# Nanobody variants against a Cytophagales response regulatory domain

The binder covers a mostly helical surface of the target, a response regulatory domain-containing protein from Cytophagales. Acidic side chains and lysines lie there alongside phenylalanine and leucine, and neighbouring loops add asparagines and a proline.

Target sequence: MSSKILIVEDDVVFCKLLTRFLSKNNFEVMDAQNGKDALELMDLNNFGQAILDYRLPDMNGVEILKKLKFKNPETKVLLITRFGDEEVAAEAKSAGADAFIAKPIDPDDLLKIIKSM

Starting nanobody sequence: QVQLQESGGGLVQAGGSLRLSCAASERTISDYAFGWYRQAPGKEREFVATILTSGSTNYADSVKGRFTISRDNAKNTVYLQMNSLKPEDTAVYYCAADDSLTLDFIIYWGQGTQVTVSS

Residues are numbered sequentially along each chain, without an antibody numbering scheme. All structures and binding outcomes come from computational prediction, and none is measured. Each trial makes one edit to the parent sequence, the best design so far, and is compared with it.

## 1. Leu52Arg

Leu52Arg, in CDR2, is predicted to weaken binding. Leucine rests against target Lys71. Arginine keeps that contact, reaches target Asp43 and hydrogen-bonds to the backbone of target Met42. Binder Thr53 and Ser54 gain hydrogen bonds to Asp43, while binder Ser100 loses its own. This rearrangement may cost more than the new contacts return, and Leu52 stays.

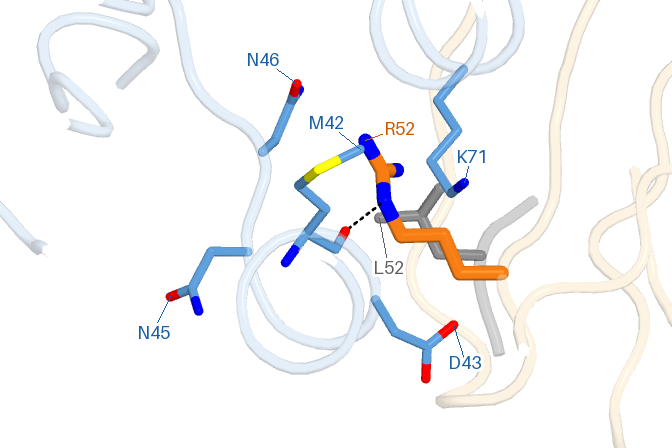
Leu52Arg near target Met42, Asp43 and Lys71, with the old side chain gray, the new one orange and target residues blue. Only one of the repeated predictions is pictured each time, with dashes for its possible hydrogen bonds; only those that persist from model to model count as bonds in the text.

## 2. Ala96Tyr

For Ala96Tyr, in CDR3, the predicted effect is strongly negative. Both side chains touch target Phe70, but with tyrosine, binder Thr50 and Leu52 lose their packing against target Lys71, and Leu52 meets target Asp43 and Asn45 instead. The bulky ring probably disturbs how CDR2 sits on the target. Alanine is retained.

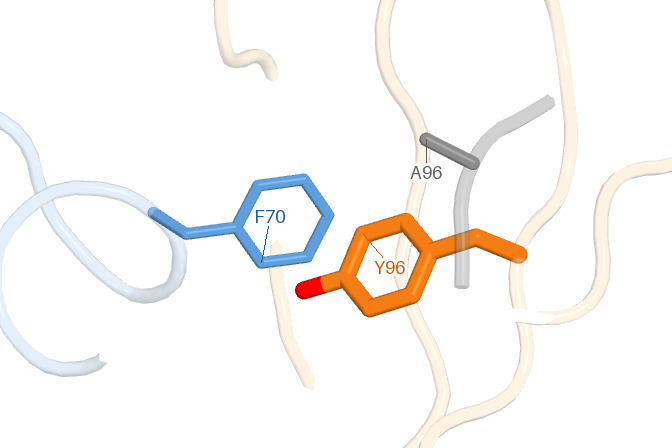
Ala96Tyr beside target Phe70.

## 3. Thr102Lys

Thr102Lys, in CDR3, is expected to enhance affinity and enters the parent sequence. Either residue hydrogen-bonds to target Lys67 through its own backbone, so the contacts do not explain the gain.

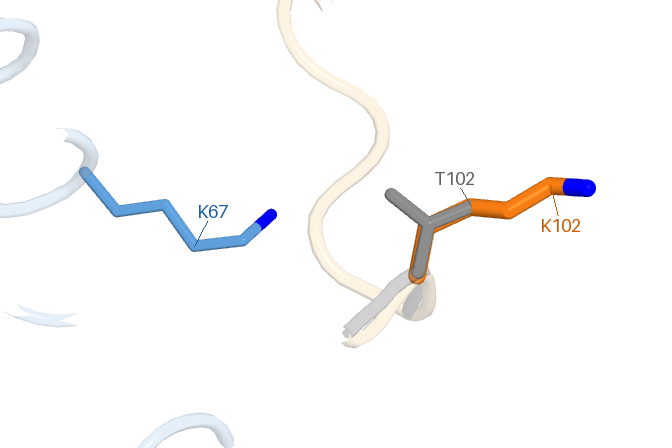
Thr102Lys beside target Lys67.

## 4. Leu103Gln

With Leu103Gln, in CDR3, the modelled interaction gets stronger. Leucine lies against target Lys36, Asp58 and Met59. Glutamine gives up Lys36, keeps Met59 and forms a hydrogen bond to Asp58, suggesting that an amide suits this partly charged patch better than a hydrocarbon. Binder Thr53 also engages target Asp43, and binder Asp98 gains packing against target Lys67. The edit is carried forward.

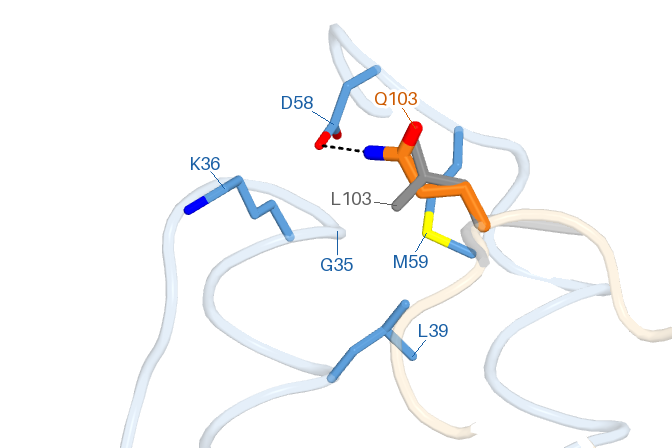
Leu103Gln with target Lys36, Asp58 and Met59.

## 5. Ser100Arg

Ser100Arg, in CDR3, is predicted to weaken binding greatly. Serine hydrogen-bonds to target Asp43. Arginine could in principle pair with that acid, but the variant cannot be placed reliably on the target, so its contacts are unknown. Its length, or repulsion from nearby target lysines, may be responsible. Serine stays.

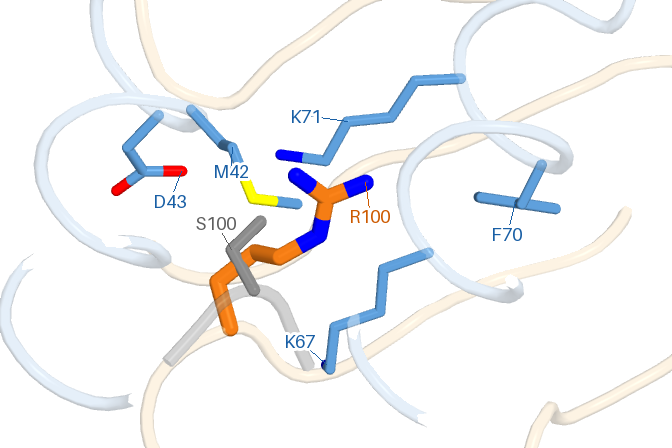
Ser100Arg laid onto the parent's pose, near target Asp43, Lys67 and Lys71.

## 6. Asn58Gln

Asn58Gln, in CDR2, is expected to reduce affinity sharply. Asparagine hydrogen-bonds to target Asn46, Asn72 and the backbone of Lys71. With glutamine the binder adopts another pose, in which the residue bonds to the backbone of target Asp31. One extra methylene appears enough to put the amide out of register with its partners. The edit is dropped.

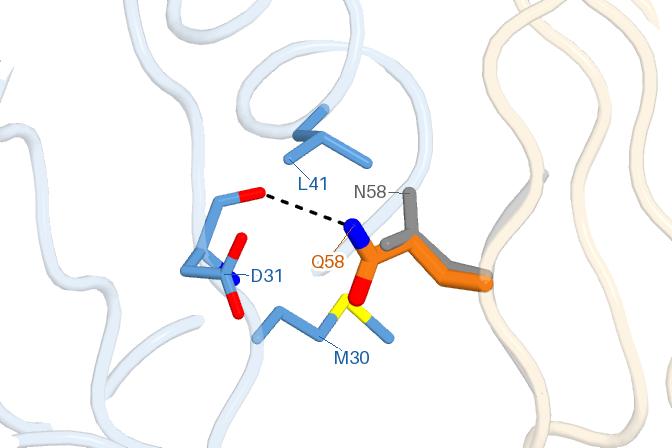
Asn58Gln near target Met30, Asp31 and Leu41, with the parent laid onto the new pose.

## 7. Thr50Val

The predicted effect of Thr50Val, in CDR2, is negative. Threonine touches target Lys71 and hydrogen-bonds to its backbone, whereas valine meets target Leu41 in a changed pose. The two side chains are similar in shape, so the hydroxyl probably helps to hold the original arrangement. Threonine remains.

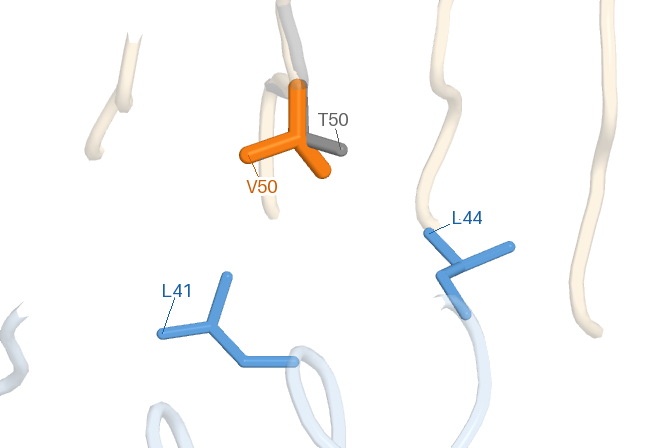
Thr50Val near target Leu41 and Leu44, with the parent laid onto the new pose.

## 8. Ser56Ile

Ser56Ile, in CDR2, is predicted to strengthen binding. Serine only grazes target Asn46, while isoleucine settles against target Leu44 and Asn45. The larger nonpolar side chain plausibly buries surface that serine leaves exposed. Ile56 joins Lys102 and Gln103 in the parent sequence.

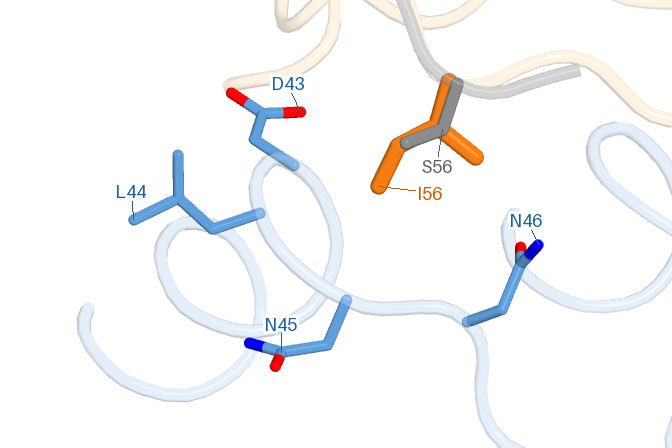
Ser56Ile with target Leu44, Asn45 and Asn46.

## 9. Ile56Glu

Ile56Glu, at the same CDR2 position, makes the modelled interaction weaker. Glutamate gains a hydrogen bond to target Asn46 but loses the packing against target Leu44 and Asn45. That bond seems a poor exchange for nonpolar contact, particularly as it brings a negative charge near target Asp43. Isoleucine is kept.

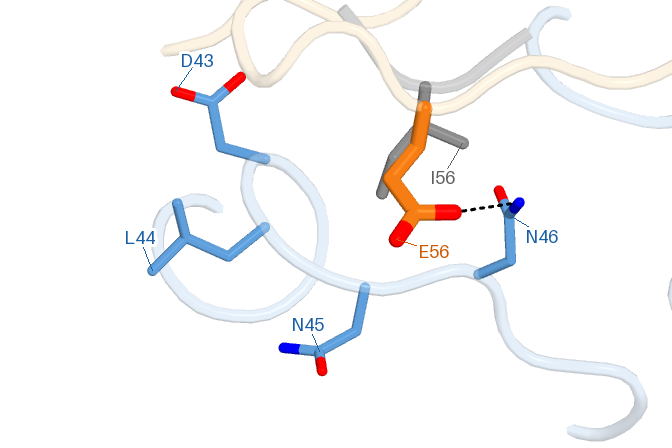
Ile56Glu with target Asp43, Leu44, Asn45 and Asn46.

## 10. Thr28Ser

Thr28Ser, in CDR1, leaves predicted binding essentially unchanged. Neither residue makes a consistent contact with the target, which probably explains why removing a methyl group matters so little. The parent sequence keeps threonine.

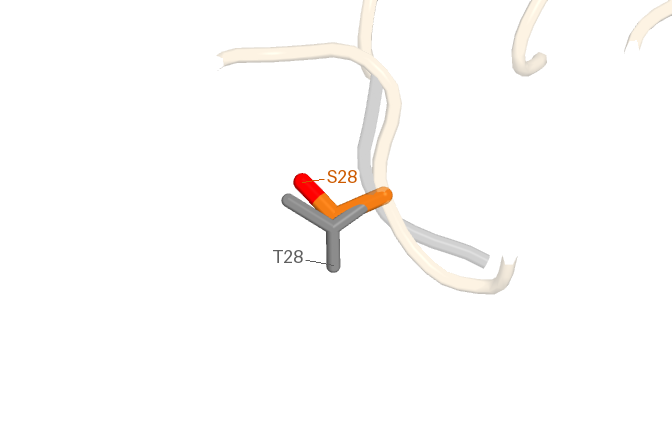
Thr28Ser, with no target residue close enough to be drawn.

## 11. Asn58Trp

With Asn58Trp, in CDR2, the modelled interaction gets much weaker. The asparagine's hydrogen bonds to target Asn46, Lys71 and Asn72 disappear, and tryptophan lies against target Met30 and Asp31 in a different pose. A large indole with a single donor is unlikely to replace a compact amide that both donates and accepts hydrogen bonds. Asparagine stays.

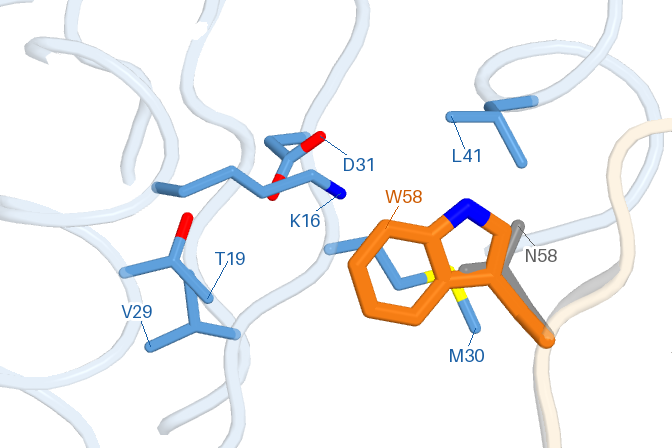
Asn58Trp near target Met30 and Asp31, with the parent laid onto the new pose.

## 12. Asp98Asn

Asp98Asn, in CDR3, is expected to reduce affinity greatly. Aspartate forms a salt bridge with target Lys67 and touches target Phe70. Asparagine instead contacts target Asp43 and Leu44, with the binder repositioned. Because the edit preserves size while removing charge, the salt bridge is the likely anchor. Aspartate is retained.

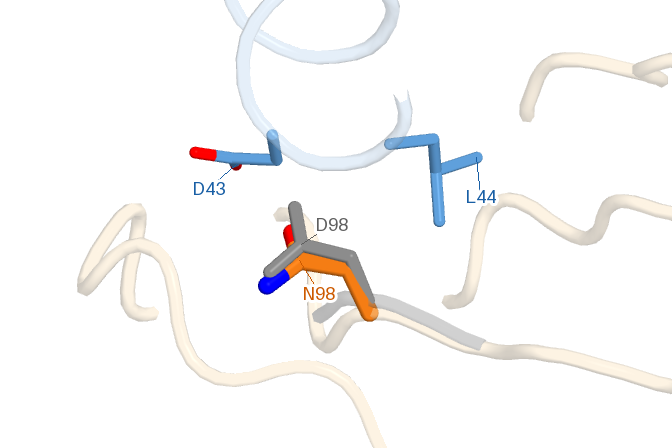
Asp98Asn near target Asp43 and Leu44, with the parent laid onto the new pose.

## 13. Asn58Tyr

Asn58Tyr, in CDR2, has a strongly negative predicted effect. The pose changes, leaving tyrosine against target Met30 and Leu41 and hydrogen-bonded to the backbone of target Asp31. Glutamine, tryptophan and tyrosine all lose the original network, which suggests that it depends on the exact reach of asparagine. The parent sequence is unchanged.

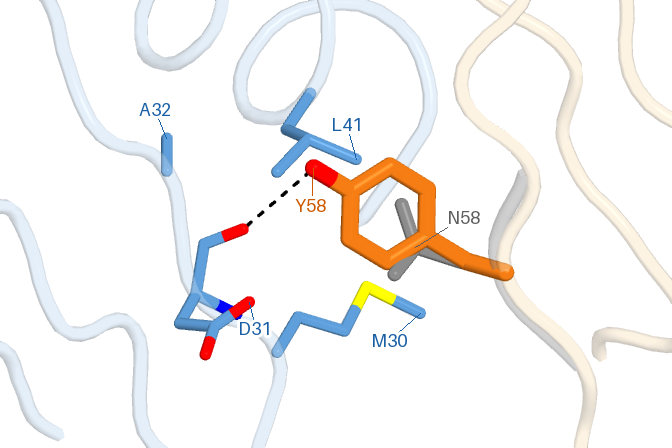
Asn58Tyr near target Met30, Asp31 and Leu41, with the parent laid onto the new pose.

## 14. Phe105Leu

Phe105Leu, in CDR3, is predicted to weaken binding severely. Phenylalanine spans target Lys66, Lys67 and Phe70, and its backbone bonds to target Glu63. Leucine touches only target Met59 and Lys67. Binder Thr53 and Gln103 also lose hydrogen bonds, and binder Leu101 leaves target Leu39. The broad ring apparently supports contacts well beyond its own, and it is kept.

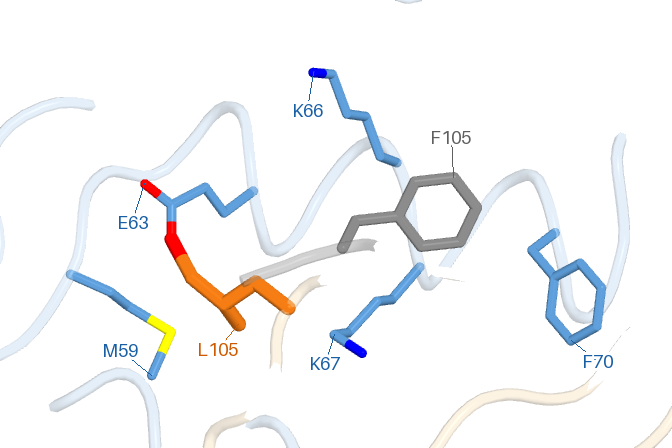
Phe105Leu with target Met59, Glu63, Lys66, Lys67 and Phe70.

## 15. Ile56Val

Ile56Val, in CDR2, is expected to reduce affinity. Where isoleucine sits against target Leu44 and Asn45, valine merely brushes Leu44 and Asn46. The backbone of binder Thr57 gains a bond to target Asn46, but binder Asp98 loses packing against target Lys67. Taken with serine and glutamate, this suggests that the position needs both reach and nonpolar character. Isoleucine remains.

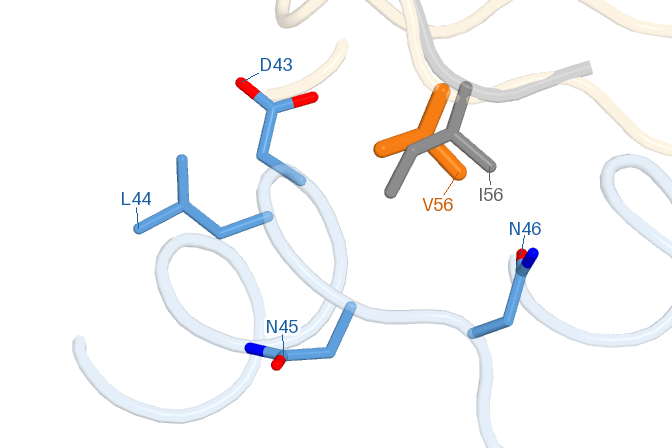
Ile56Val with target Leu44, Asn45 and Asn46.

## 16. Asp104Lys

The predicted effect of Asp104Lys, in CDR3, is roughly neutral. Aspartate sits near the like charge of target Glu63, while lysine makes only glancing contact with target Glu63 and Lys67. Any relief of repulsion may be offset by bringing two lysines together. The edit is not carried forward.

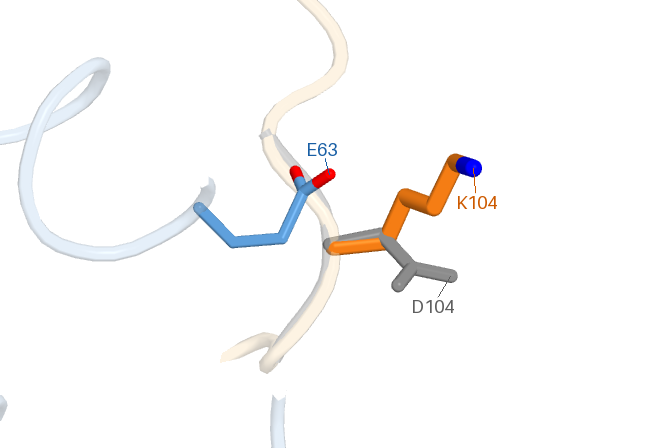
Asp104Lys beside target Glu63.

## The resulting design

The best design of the series combines Ser56Ile, Thr102Lys and Leu103Gln. It is predicted to bind far more strongly than the starting nanobody, and its interface is modelled with confidence.

Final sequence: QVQLQESGGGLVQAGGSLRLSCAASERTISDYAFGWYRQAPGKEREFVATILTSGITNYADSVKGRFTISRDNAKNTVYLQMNSLKPEDTAVYYCAADDSLKQDFIIYWGQGTQVTVSS

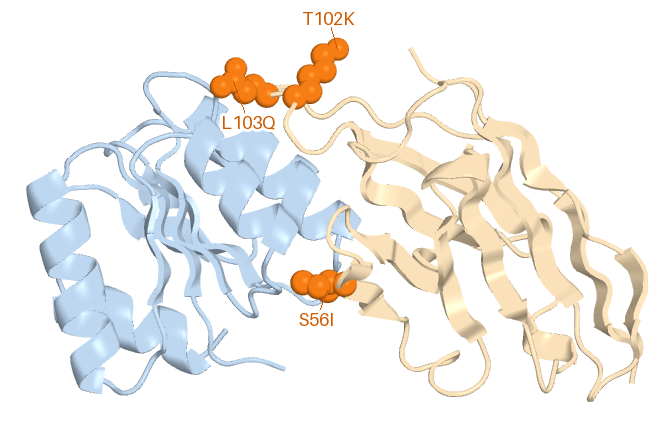
The whole final complex, with the target pale blue, the binder pale orange and the side chains that differ from the start as orange spheres.

## What this target wants from a binder

The predictions favor a binder centred on target Lys67, Phe70 and Lys71. In CDR3, that means a negative charge at position 98 to pair with Lys67, an aromatic ring at 105, and a small side chain at 96. Binder Tyr37 and Ile107 also contact Phe70, although no trial tests them.

In CDR2, they favor a hydroxyl at 50 for the backbone of target Lys71, leucine over arginine at 52, and asparagine at 58 to link target Asn46, Lys71 and Asn72. Position 56 does best with a nonpolar side chain long enough to cover target Leu44.

Elsewhere in CDR3, the preferred residues are serine at 100 for target Asp43, glutamine at 103 for target Asp58, and lysine at 102, for reasons the contacts leave open. Binder positions 28 and 104 tolerate the one edit tried at each.

The predictions argue against bulky replacements at binder positions 58, 96 and 100. They also disfavor seemingly conservative edits at the main contacts, where losing a hydroxyl, a charge or a ring, or changing length by one carbon, is enough to weaken modelled binding.